# Side-chain replacements in an antibody Fv modelled against a bacterial DUF503 protein

The target was a bacterial DUF503 domain-containing protein, and the sequence used may represent one domain of it. The site comprised a helix bearing both charged and hydrophobic side chains, together with the strand that follows it.

Target sequence: MAARVGLMTVELYIGGCRSLKEKRQVLHSLMTRLRNEFNLAIAEVDHHDKHQRACLAIACVGNRTEHVNRMLDIVLERLAVETRISLIESQIELL

Starting Fv: VH: EVTLKESGPALVKPTQTLTLTCTFSGFSLSSSLIGVGWIRQPPGKALEWLANIYMRDNKYYNPSLKNRLTISKDTSKNQVVLTMTNMDPVDTATYYCARFYLSIIDVWGQGTMVTVSS VL: DIQMTQSPSSLSASVGDRVTITCLASEDILTFLAWYQQKPGKAPKLLIYATSRLQSGVPSRFSGSGSGTDYTLTISSLQPEDFATYYCQQKDGNIFTFGGGTKVEIK

This is the structural model for those sequences.
């Protein structure tokens, strides 16, 4: 049994956000919904001091590389249609 | 304004190689979220995706045609080139260049008609 | 590859009619389905993405719905400019597939 791990980092813009408190509420809601929708681990990993920027790290596991890639691609599509944030950039690394 | 324009021959003989160039403006391949690719449509028939290329030179091909297709880019010229080998009359189609944002094909070129006959 | 089966392949309708077009995927596509409109001699135009989100400038008479493998495009009151061919499309594993198309003709 072989385990495969994928790590995706995404850069987000949170338009109209005016405080770190508001940003944290937006991100907490987003990350909670993503954890409920997908079997993944997620954390904010950069831009903690910026109220309109965030970098999220998202990891998932599977038994094949193509499955891990597919799951992360689906999460990326899910982020692209989220209303309070905009995707700026993404990168996927298979470990 | 985002535009894409296809250029290449209107007529190709069977067995020849087709080379199509897409010249685009109003954007660049500067984000991993954006791709440029090709879709074709035989007269009176459905759309068929051919190939995409992205910023980091990652390339993806329709599995049924992968042995015949090559896609490349010249970022300094905002161009993407598709090469399709061993053309056959069934490959007669309108060929479109398009911008891909993840799963969405949001801007299409006007298309160029390519006829394959003797 | 995920197969997209679109039905009907053609239909005839009158101005003012409600038109429904269906798209069936061979596997769950998790609501990431787009609809395109194509008029004769023109390139396709994006109408709907993510199942139900209208592209900017698309009239509200167009709507999309569905989940899992079953998706629909509805035109609530057909207008003369809506006579066209409609395609659904999805992406899986960086492979894009389209439905076979539905031609909507004037009755």
């Amino acid at each position: 049994m072989a385990a495969r791990v994928g790590l995706m980092t995404v850069e987000l813009y949170i338009g109209g956000c005016r405080s770190l408190k508001e940003k944290r509420q937006v991100l907490h809601s987003l990350m909670t919904r993503l954890r409920n929708e997908f079997n993944l681990a997620i954390a904010e990993v950069d831009h903690h001091d910026k109220h309109q920027r965030a970098c999220l790290a998202i990891a998932c596991v599977g038994n094949r590389t193509e499955h891990v890639n597919r799951m992360l691609d689906i999460v990326l599509e899910r982020l692209a249609v989220e209303t309070r944030i905009s995707l700026i950039e993404s990168q996927i690394e298979l470990l | 304004e985002v535009t894409l324009k296809e250029s290449g021959p209107a007529l190709v003989k069977p067995t020849q190689t087709l080379t199509l160039t897409c010249t685009f403006s109003g954007f660049s391949l500067s984000s991993s979220l954006i791709g440029v690719g090709w879709i074709r449509q035989p007269p009176g028939k459905a759309l068929e995706w051919l190939a995409n290329i992205y910023m980091r030179d990652n390339k993806y091909y329709n599995p049924s045609l992968k042995n015949r297709l090559t896609i490349s880019k010249d970022t300094s010229k905002n161009q993407v080139v598709l090469t399709m080998t061993n053309m056959d009359p069934v490959d007669t189609a309108t060929y479109y260049c398009a911008r891909f944002y993840l799963s969405i094909i949001d801007v299409w070129g006007q298309g160029t008609m390519v006829t394959v006959s003797s | 590859d995920i197969q997209m089966t679109q039905s009907p392949s053609s239909l005839s309708a009158s101005v003012g009619d409600r038109v429904t077009i269906t798209c069936l995927a061979s596997e769950d596509i998790l609501t990431f389905l787009a609809w395109y409109q194509q008029k004769p001699g023109k390139a396709p135009k994006l109408l709907i993405y993510a199942t139900s989100r209208l592209q900017s400038g698309v009239p509200s008479r167009f709507s999309g719905s569905g989940s899992g493998t079953d998706y629909t495009l509805t035109i609530s009151s057909l207008q003369p400019e809506d006579f066209a061919t409609y395609y659904c499309q999805q992406k899986d594993g960086n492979i894009f597939t389209f439905g076979g198309g539905t031609k909507v003709e004037i009755k």

All structures and binding outcomes were computed, and none was measured. Residues were numbered sequentially along each chain.

In the starting model, CDR-H1 and CDR-H2 met the target strand around Glu89, CDR-H3 lay against the helix at Leu76, Glu77 and Ala80, and VL ran along that helix from Arg70 to Val81. Each mutant was built on and compared with the current lead, initially the starting Fv.

## VH Met55 to Tyr

Replacing VH Met55 with Tyr was predicted to weaken binding. This CDR-H2 methionine had only grazed target Glu89, and the mutant could not be placed reliably on the target. A rigid ring may have been harder to accommodate than a flexible chain, although so marginal a contact explained little. Met55 was retained.

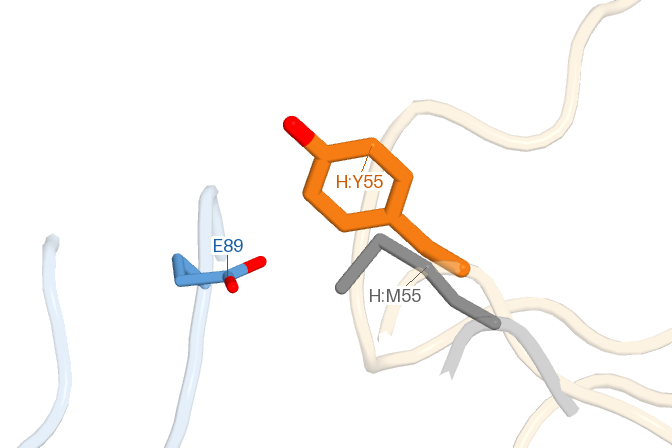
VH Met55 to Tyr near target Glu89, with the old side chain in gray, the new one in orange and the target in blue. Here and below, any dashes link polar atoms that lie close in one sampled model; the description keeps to bonds found in a majority of the models.

## VH Arg56 to Glu

Predicted affinity fell when VH Arg56 became Glu. The arginine, in CDR-H2, had formed a salt bridge with target Glu89, whereas the mutant yielded no dependable complex. Reversing the charge probably turned an attraction into repulsion between carboxylates, and the replacement was discarded.

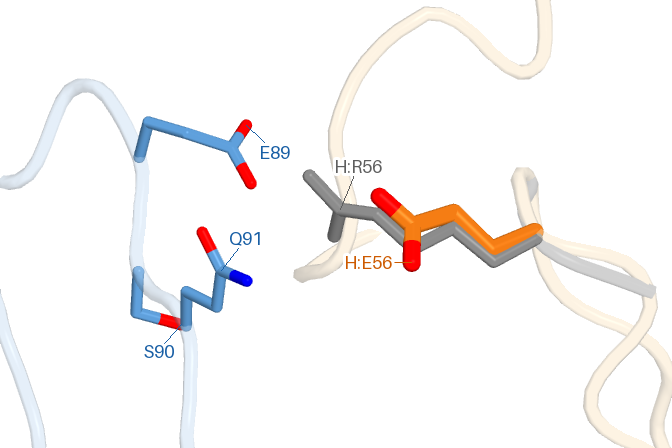
VH Arg56 to Glu, overlaid on the earlier pose, with target Glu89, Ser90 and Gln91.

## VL Phe32 to Lys

The VL Phe32 to Lys mutant came out far behind in the prediction. The CDR-L1 ring had rested against target Glu77 and Arg78, and with lysine the binding geometry became uncertain. Charged target residues also offer nonpolar methylene groups for packing. Lysine presumably covered these poorly while bringing a positive charge near target Arg78. The current lead was unchanged.

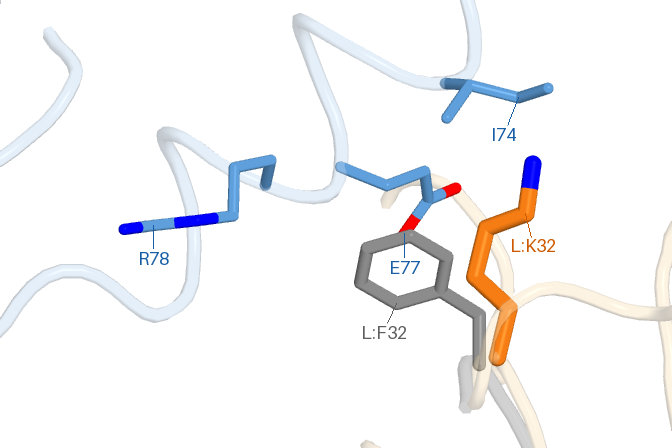
VL Phe32 to Lys, overlaid on the earlier pose, with target Ile74, Glu77 and Arg78.

## VL Arg53 to Asn

With VL Arg53 changed to Asn, predicted binding was greatly reduced. This CDR-L2 arginine had both packed against target Val81 and hydrogen-bonded to its backbone. No trustworthy pose emerged for the mutant. Asparagine can donate hydrogen bonds but was probably too short to serve either role, and Arg53 stayed.

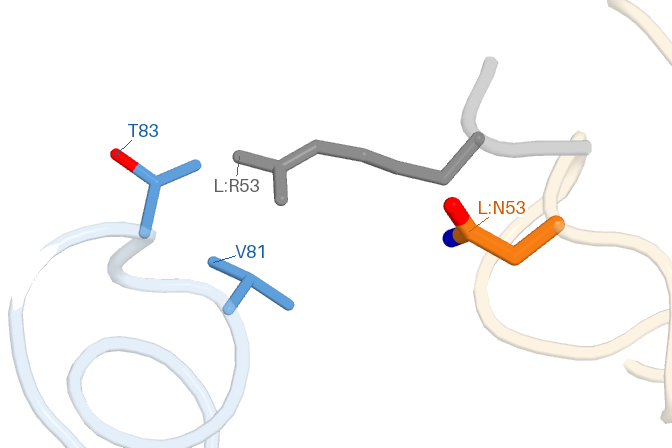
VL Arg53 to Asn, with target Val81 and Thr83.

## VH Leu102 to Asn

VH Leu102 to Asn scored far below the current lead. From CDR-H3, the leucine had pressed against target Leu76 and Glu77; the mutant's contacts could not be assigned with confidence. Because asparagine is similar in size but polar, the result suggested a need for hydrophobic surface here. The mutant was dropped.

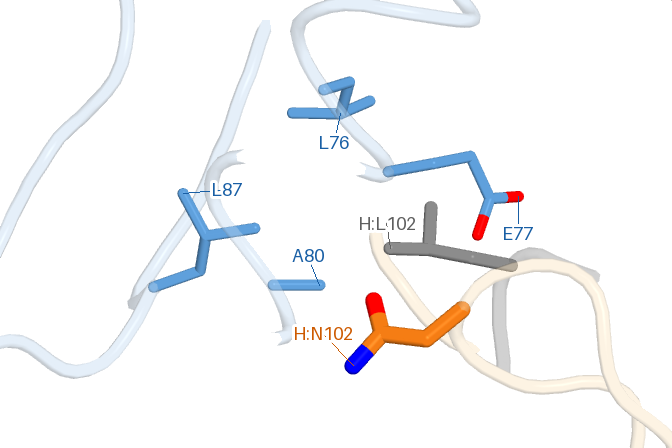
VH Leu102 to Asn, overlaid on the earlier pose, with target Leu76, Glu77, Ala80 and Leu87.

## VH Leu33 to Pro

Predicted affinity fell sharply on changing VH Leu33 to Pro. This CDR-H1 leucine had bridged helix and strand, touching target Leu76, Leu87, Ile88 and Glu89. The mutant had no well-defined placement and was set aside. Proline has less reach, lacks an amide hydrogen and restricts the backbone, so it may have disturbed both packing and loop shape.

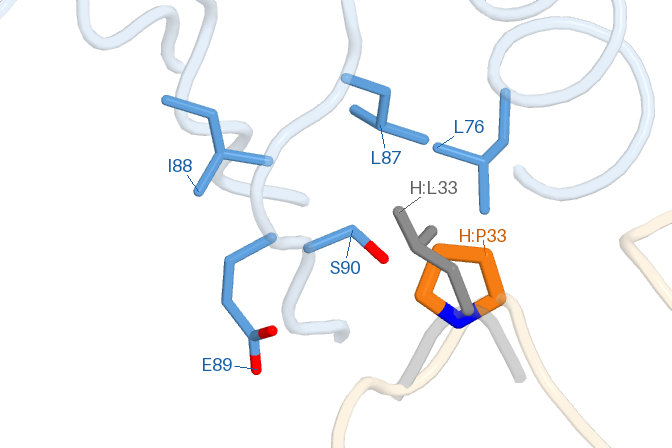
VH Leu33 to Pro, with target Leu76 and Leu87 through Ser90.

## VH Ser32 to Lys and VL Phe32 to Tyr

Together, VH Ser32 to Lys and VL Phe32 to Tyr were predicted to weaken binding greatly. The CDR-H1 serine had hydrogen-bonded to target Glu89 through both backbone and side chain, and also to the backbone of target Ser90. The phenylalanine had lain on target Glu77 and Arg78. No reliable complex was obtained. A long lysine may have fitted poorly in the serine's close polar network, but this mutant could not separate the two effects, and it was rejected.

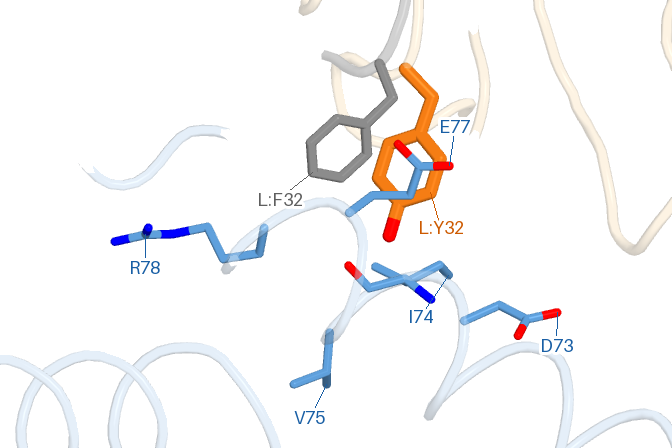
VL Phe32 to Tyr, overlaid on the earlier pose, with target Asp73, Ile74, Glu77 and Arg78.

## VL Phe32 to Tyr and VL Gly93 to Leu

Predicted affinity rose markedly when VL Phe32 to Tyr was paired with VL Gly93 to Leu. The tyrosine packed against target Glu77 and Val81, where phenylalanine had met Glu77 and Arg78. In CDR-L3, glycine had made no lasting contact, whereas leucine reached target Glu66, Asn69 and Arg70. Elsewhere, VL Tyr49 lost its packing against target Val81, and VL Lys91 lost its salt bridge to target Glu77.

Wider coverage of the helix plausibly outweighed those losses, although neither replacement was tested alone. The tolerance of tyrosine here also cast suspicion on the lysine in the preceding mutant. Both replacements were carried forward in a new current lead.

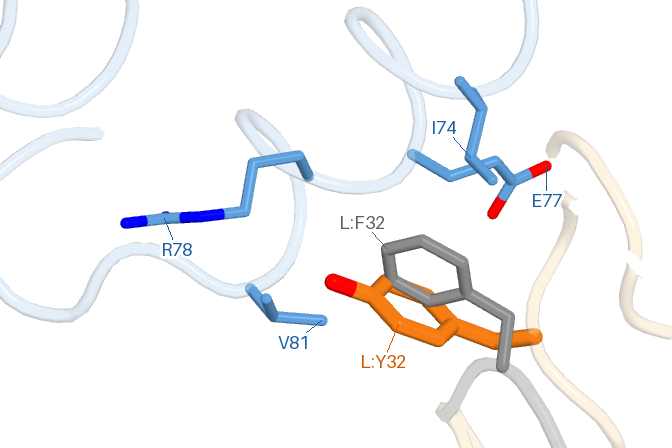
VL Phe32 to Tyr, with target Ile74, Glu77, Arg78 and Val81.

## VH Leu102 to Tyr

VH Leu102 to Tyr came out far behind the current lead in the prediction. Leucine's packing against target Leu76 and Glu77 gave way to an uncertain pose, so leucine was kept. Taken with the asparagine result, this implied a space suited to a medium-sized aliphatic group and intolerant of added polarity or bulk.

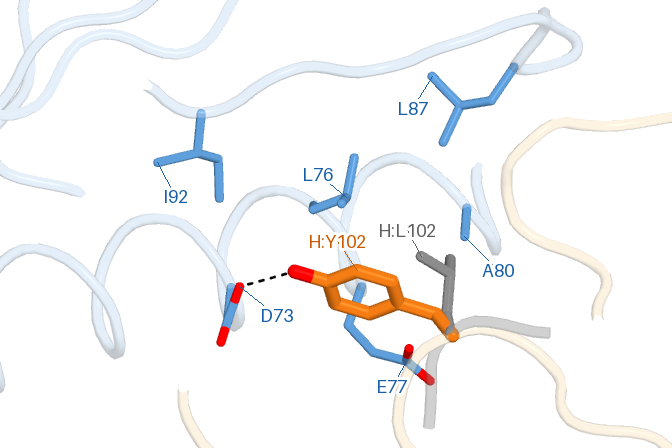
VH Leu102 to Tyr, with target Asp73, Leu76, Glu77, Ala80, Leu87 and Ile92.

## VL Leu30 to Tyr

Changing VL Leu30 to Tyr was predicted to strengthen binding. This CDR-L1 position lay against target Ile74 before and after. The ring may have offered the isoleucine a broader surface, though no new partner appeared to account for the gain. The mutant became the current lead.

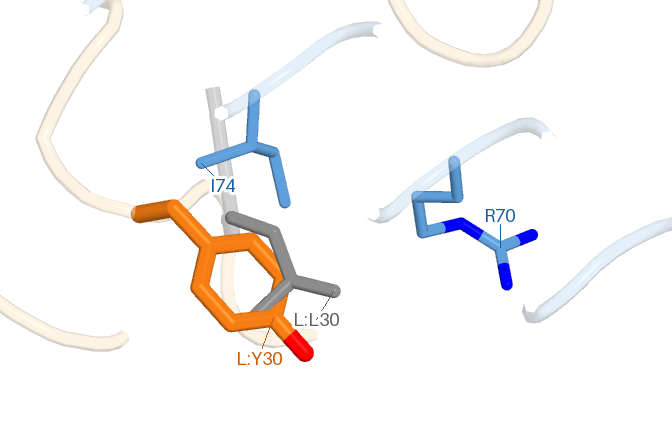
VL Leu30 to Tyr, with target Arg70 and Ile74.

## VL Asn94 to Gly

Predicted binding was improved by VL Asn94 to Gly, which was carried forward. Neither residue made persistent contact with the target, so contacts did not explain the result. Glycine's backbone freedom might have helped CDR-L3 position the neighbouring VL Asp92 and Leu93.

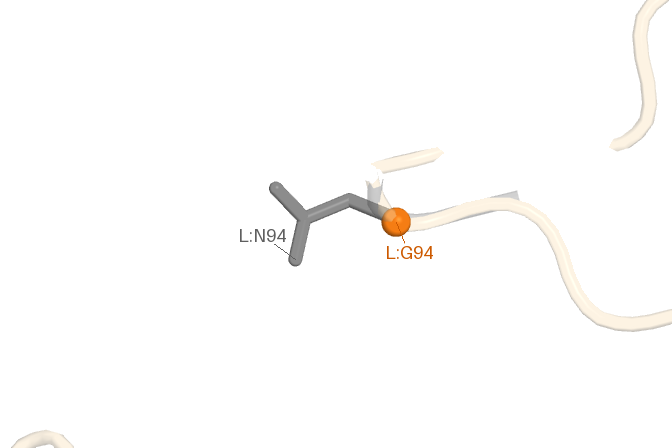
VL Asn94 to Gly, with no target residue near enough to be drawn.

## VH Leu33 to Met and VL Tyr32 to Trp

The mutant combining VH Leu33 to Met with VL Tyr32 to Trp scored far below the current lead. In that lead's model, the leucine touched target Leu87, and the tyrosine touched target Ile74 and Glu77. The mutant could not be positioned with confidence. Either the longer, more flexible methionine or the larger indole could have spoiled the fit, and neither was adopted.

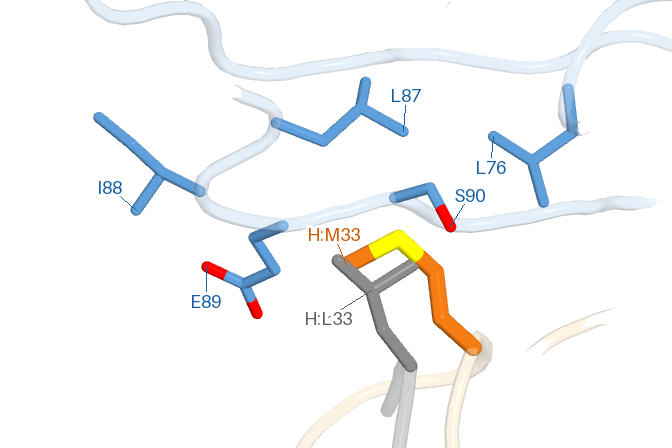
VH Leu33 to Met, with target Leu76 and Leu87 through Ser90.

## VH Ser32 to Ala and VL Ala50 to Phe

Predicted affinity fell steeply with VH Ser32 to Ala and VL Ala50 to Phe. VH Ala32 preserved the backbone hydrogen bond to target Glu89 but lost the hydroxyl's bonds to Glu89 and the Ser90 backbone. In CDR-L2, phenylalanine packed against target Val81, which alanine had only brushed. An added contact thus did not ensure a gain. Lost hydrogen bonds, crowding by the ring, or both may have been responsible, and the pair was discarded.

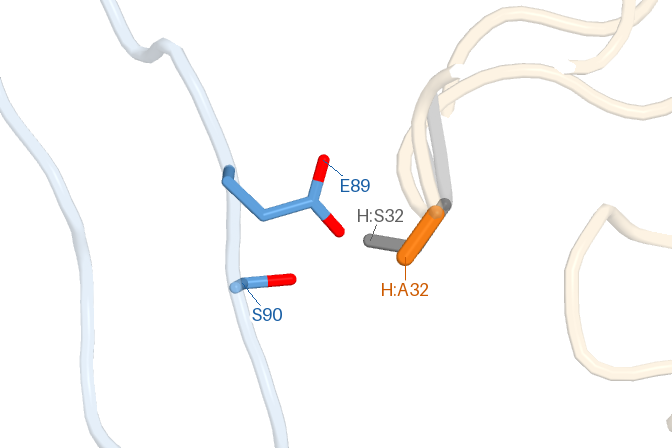
VH Ser32 to Ala, with target Glu89 and Ser90.

## VH Ser32 to Asn and VL Tyr32 to Leu

VH Ser32 to Asn with VL Tyr32 to Leu came out ahead in the prediction. Asparagine kept only the backbone hydrogen bond to target Glu89, while leucine maintained the tyrosine's packing against target Ile74 and Glu77. In addition, VH Arg56 came to rest on target Gln91, and the backbone of VL Tyr30 gained a hydrogen bond to target Arg78.

These changes suggested a small resettling of the interface that could not be credited to either replacement alone. Asparagine gave up the same bonds as alanine had, so their loss probably did not fully explain the preceding result. The double mutant became the current lead.

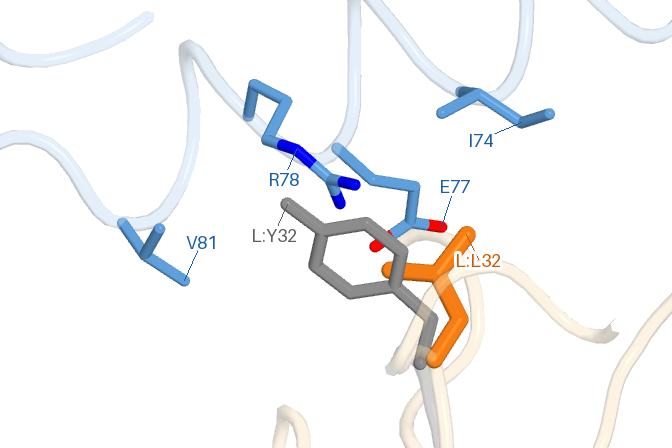
VL Tyr32 to Leu, with target Ile74, Glu77, Arg78 and Val81.

## VL Ala50 to Val

Predicted binding was essentially unchanged by VL Ala50 to Val. Both side chains made only glancing contact with target Val81, and VH Leu33 lost its packing against target Ile88 at no evident cost. A modest increase in size appeared tolerable here, but Ala50 was retained.

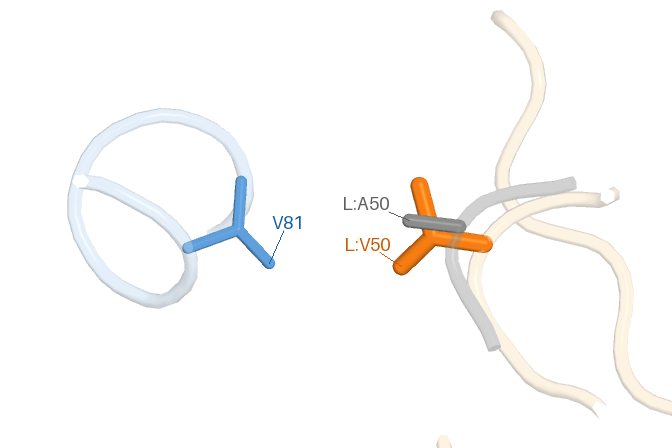
VL Ala50 to Val, with target Val81.

## VL Tyr49 to Phe

VL Tyr49 to Phe scored about level with the current lead and was not adopted. In the lead, this framework tyrosine again packed against target Val81, whereas phenylalanine scarcely reached it. The hydroxyl and the closer contact therefore seemed to contribute little.

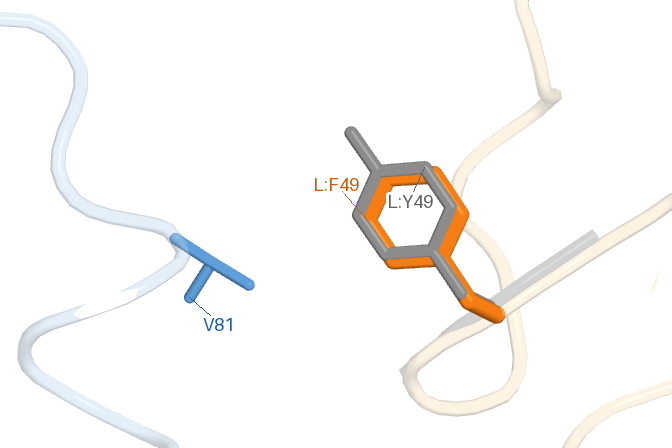
VL Tyr49 to Phe, with target Val81.

## VL Leu32 to Ile

Predicted affinity held roughly steady when VL Leu32 became Ile. Both isomers lay against target Ile74 and Glu77, suggesting that the position of the branch mattered little on this surface. Leucine remained in place.

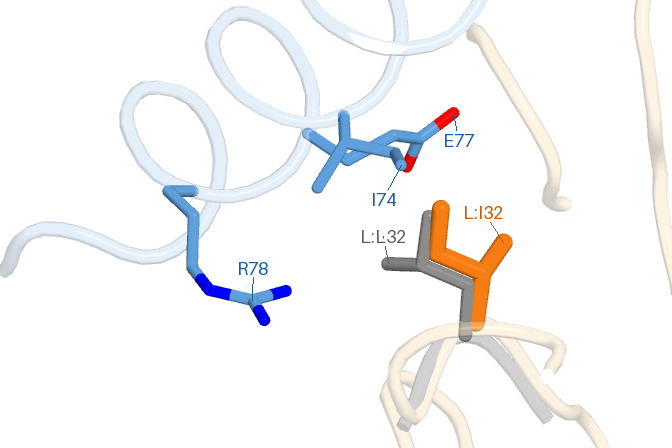
VL Leu32 to Ile, with target Ile74, Glu77 and Arg78.

## Final design and preferences of the target

The best design carried VH Ser32 to Asn and, in VL, Leu30 to Tyr, Phe32 to Leu (by way of Tyr), Gly93 to Leu and Asn94 to Gly. It came out far ahead of the starting Fv in the prediction, with a confidently modelled interface.

Final Fv: VH: EVTLKESGPALVKPTQTLTLTCTFSGFSLSSNLIGVGWIRQPPGKALEWLANIYMRDNKYYNPSLKNRLTISKDTSKNQVVLTMTNMDPVDTATYYCARFYLSIIDVWGQGTMVTVSS VL: DIQMTQSPSSLSASVGDRVTITCLASEDIYTLLAWYQQKPGKAPKLLIYATSRLQSGVPSRFSGSGSGTDYTLTISSLQPEDFATYYCQQKDLGIFTFGGGTKVEIK

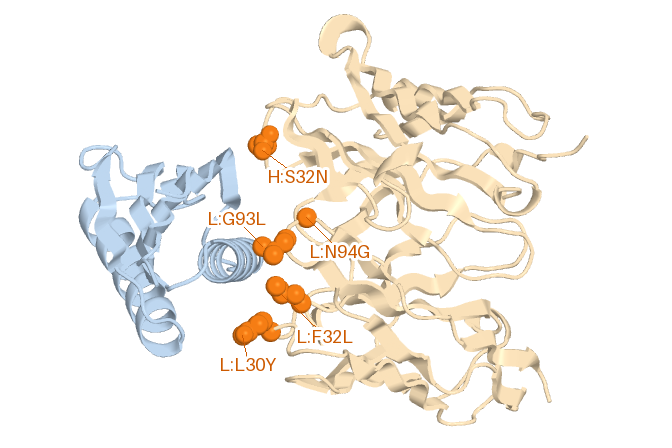
The final complex, with the target in pale blue, the Fv in pale orange and side chains that differ from the start as orange spheres.

At the target strand, the predictions favored polar partners for Glu89: a positive charge at VH 56, hydrogen bonding from VH Ser31, and a backbone bond from VH 32, where serine and asparagine both featured in leads. They favored leucine at VH 33, spanning strand and helix, and at VH 102, against target Leu76 and Glu77. The untested VH Ser103 and VL Asp92 supplied polar contacts to target Glu77 and Arg70, respectively.

Along the helix, the predictions favored tyrosine at VL 30 over target Ile74, a medium-sized hydrophobic residue such as leucine or isoleucine at VL 32, and the long arginine at VL 53 reaching target Val81. Leucine at VL 93, tested only as part of a pair, extended coverage to target Glu66 and Asn69, and glycine was preferred beside it at VL 94. Conservative changes at VL 49 and 50 made little difference.

The predictions disfavored an acid at VH 56, lysine at VL 32, the shorter asparagine at VL 53, proline at VH 33, and polar or bulky residues at VH 102. Lysine or alanine at VH 32, methionine at VH 33, tryptophan at VL 32 and phenylalanine at VL 50 also warranted caution, although each was seen only in a double mutant.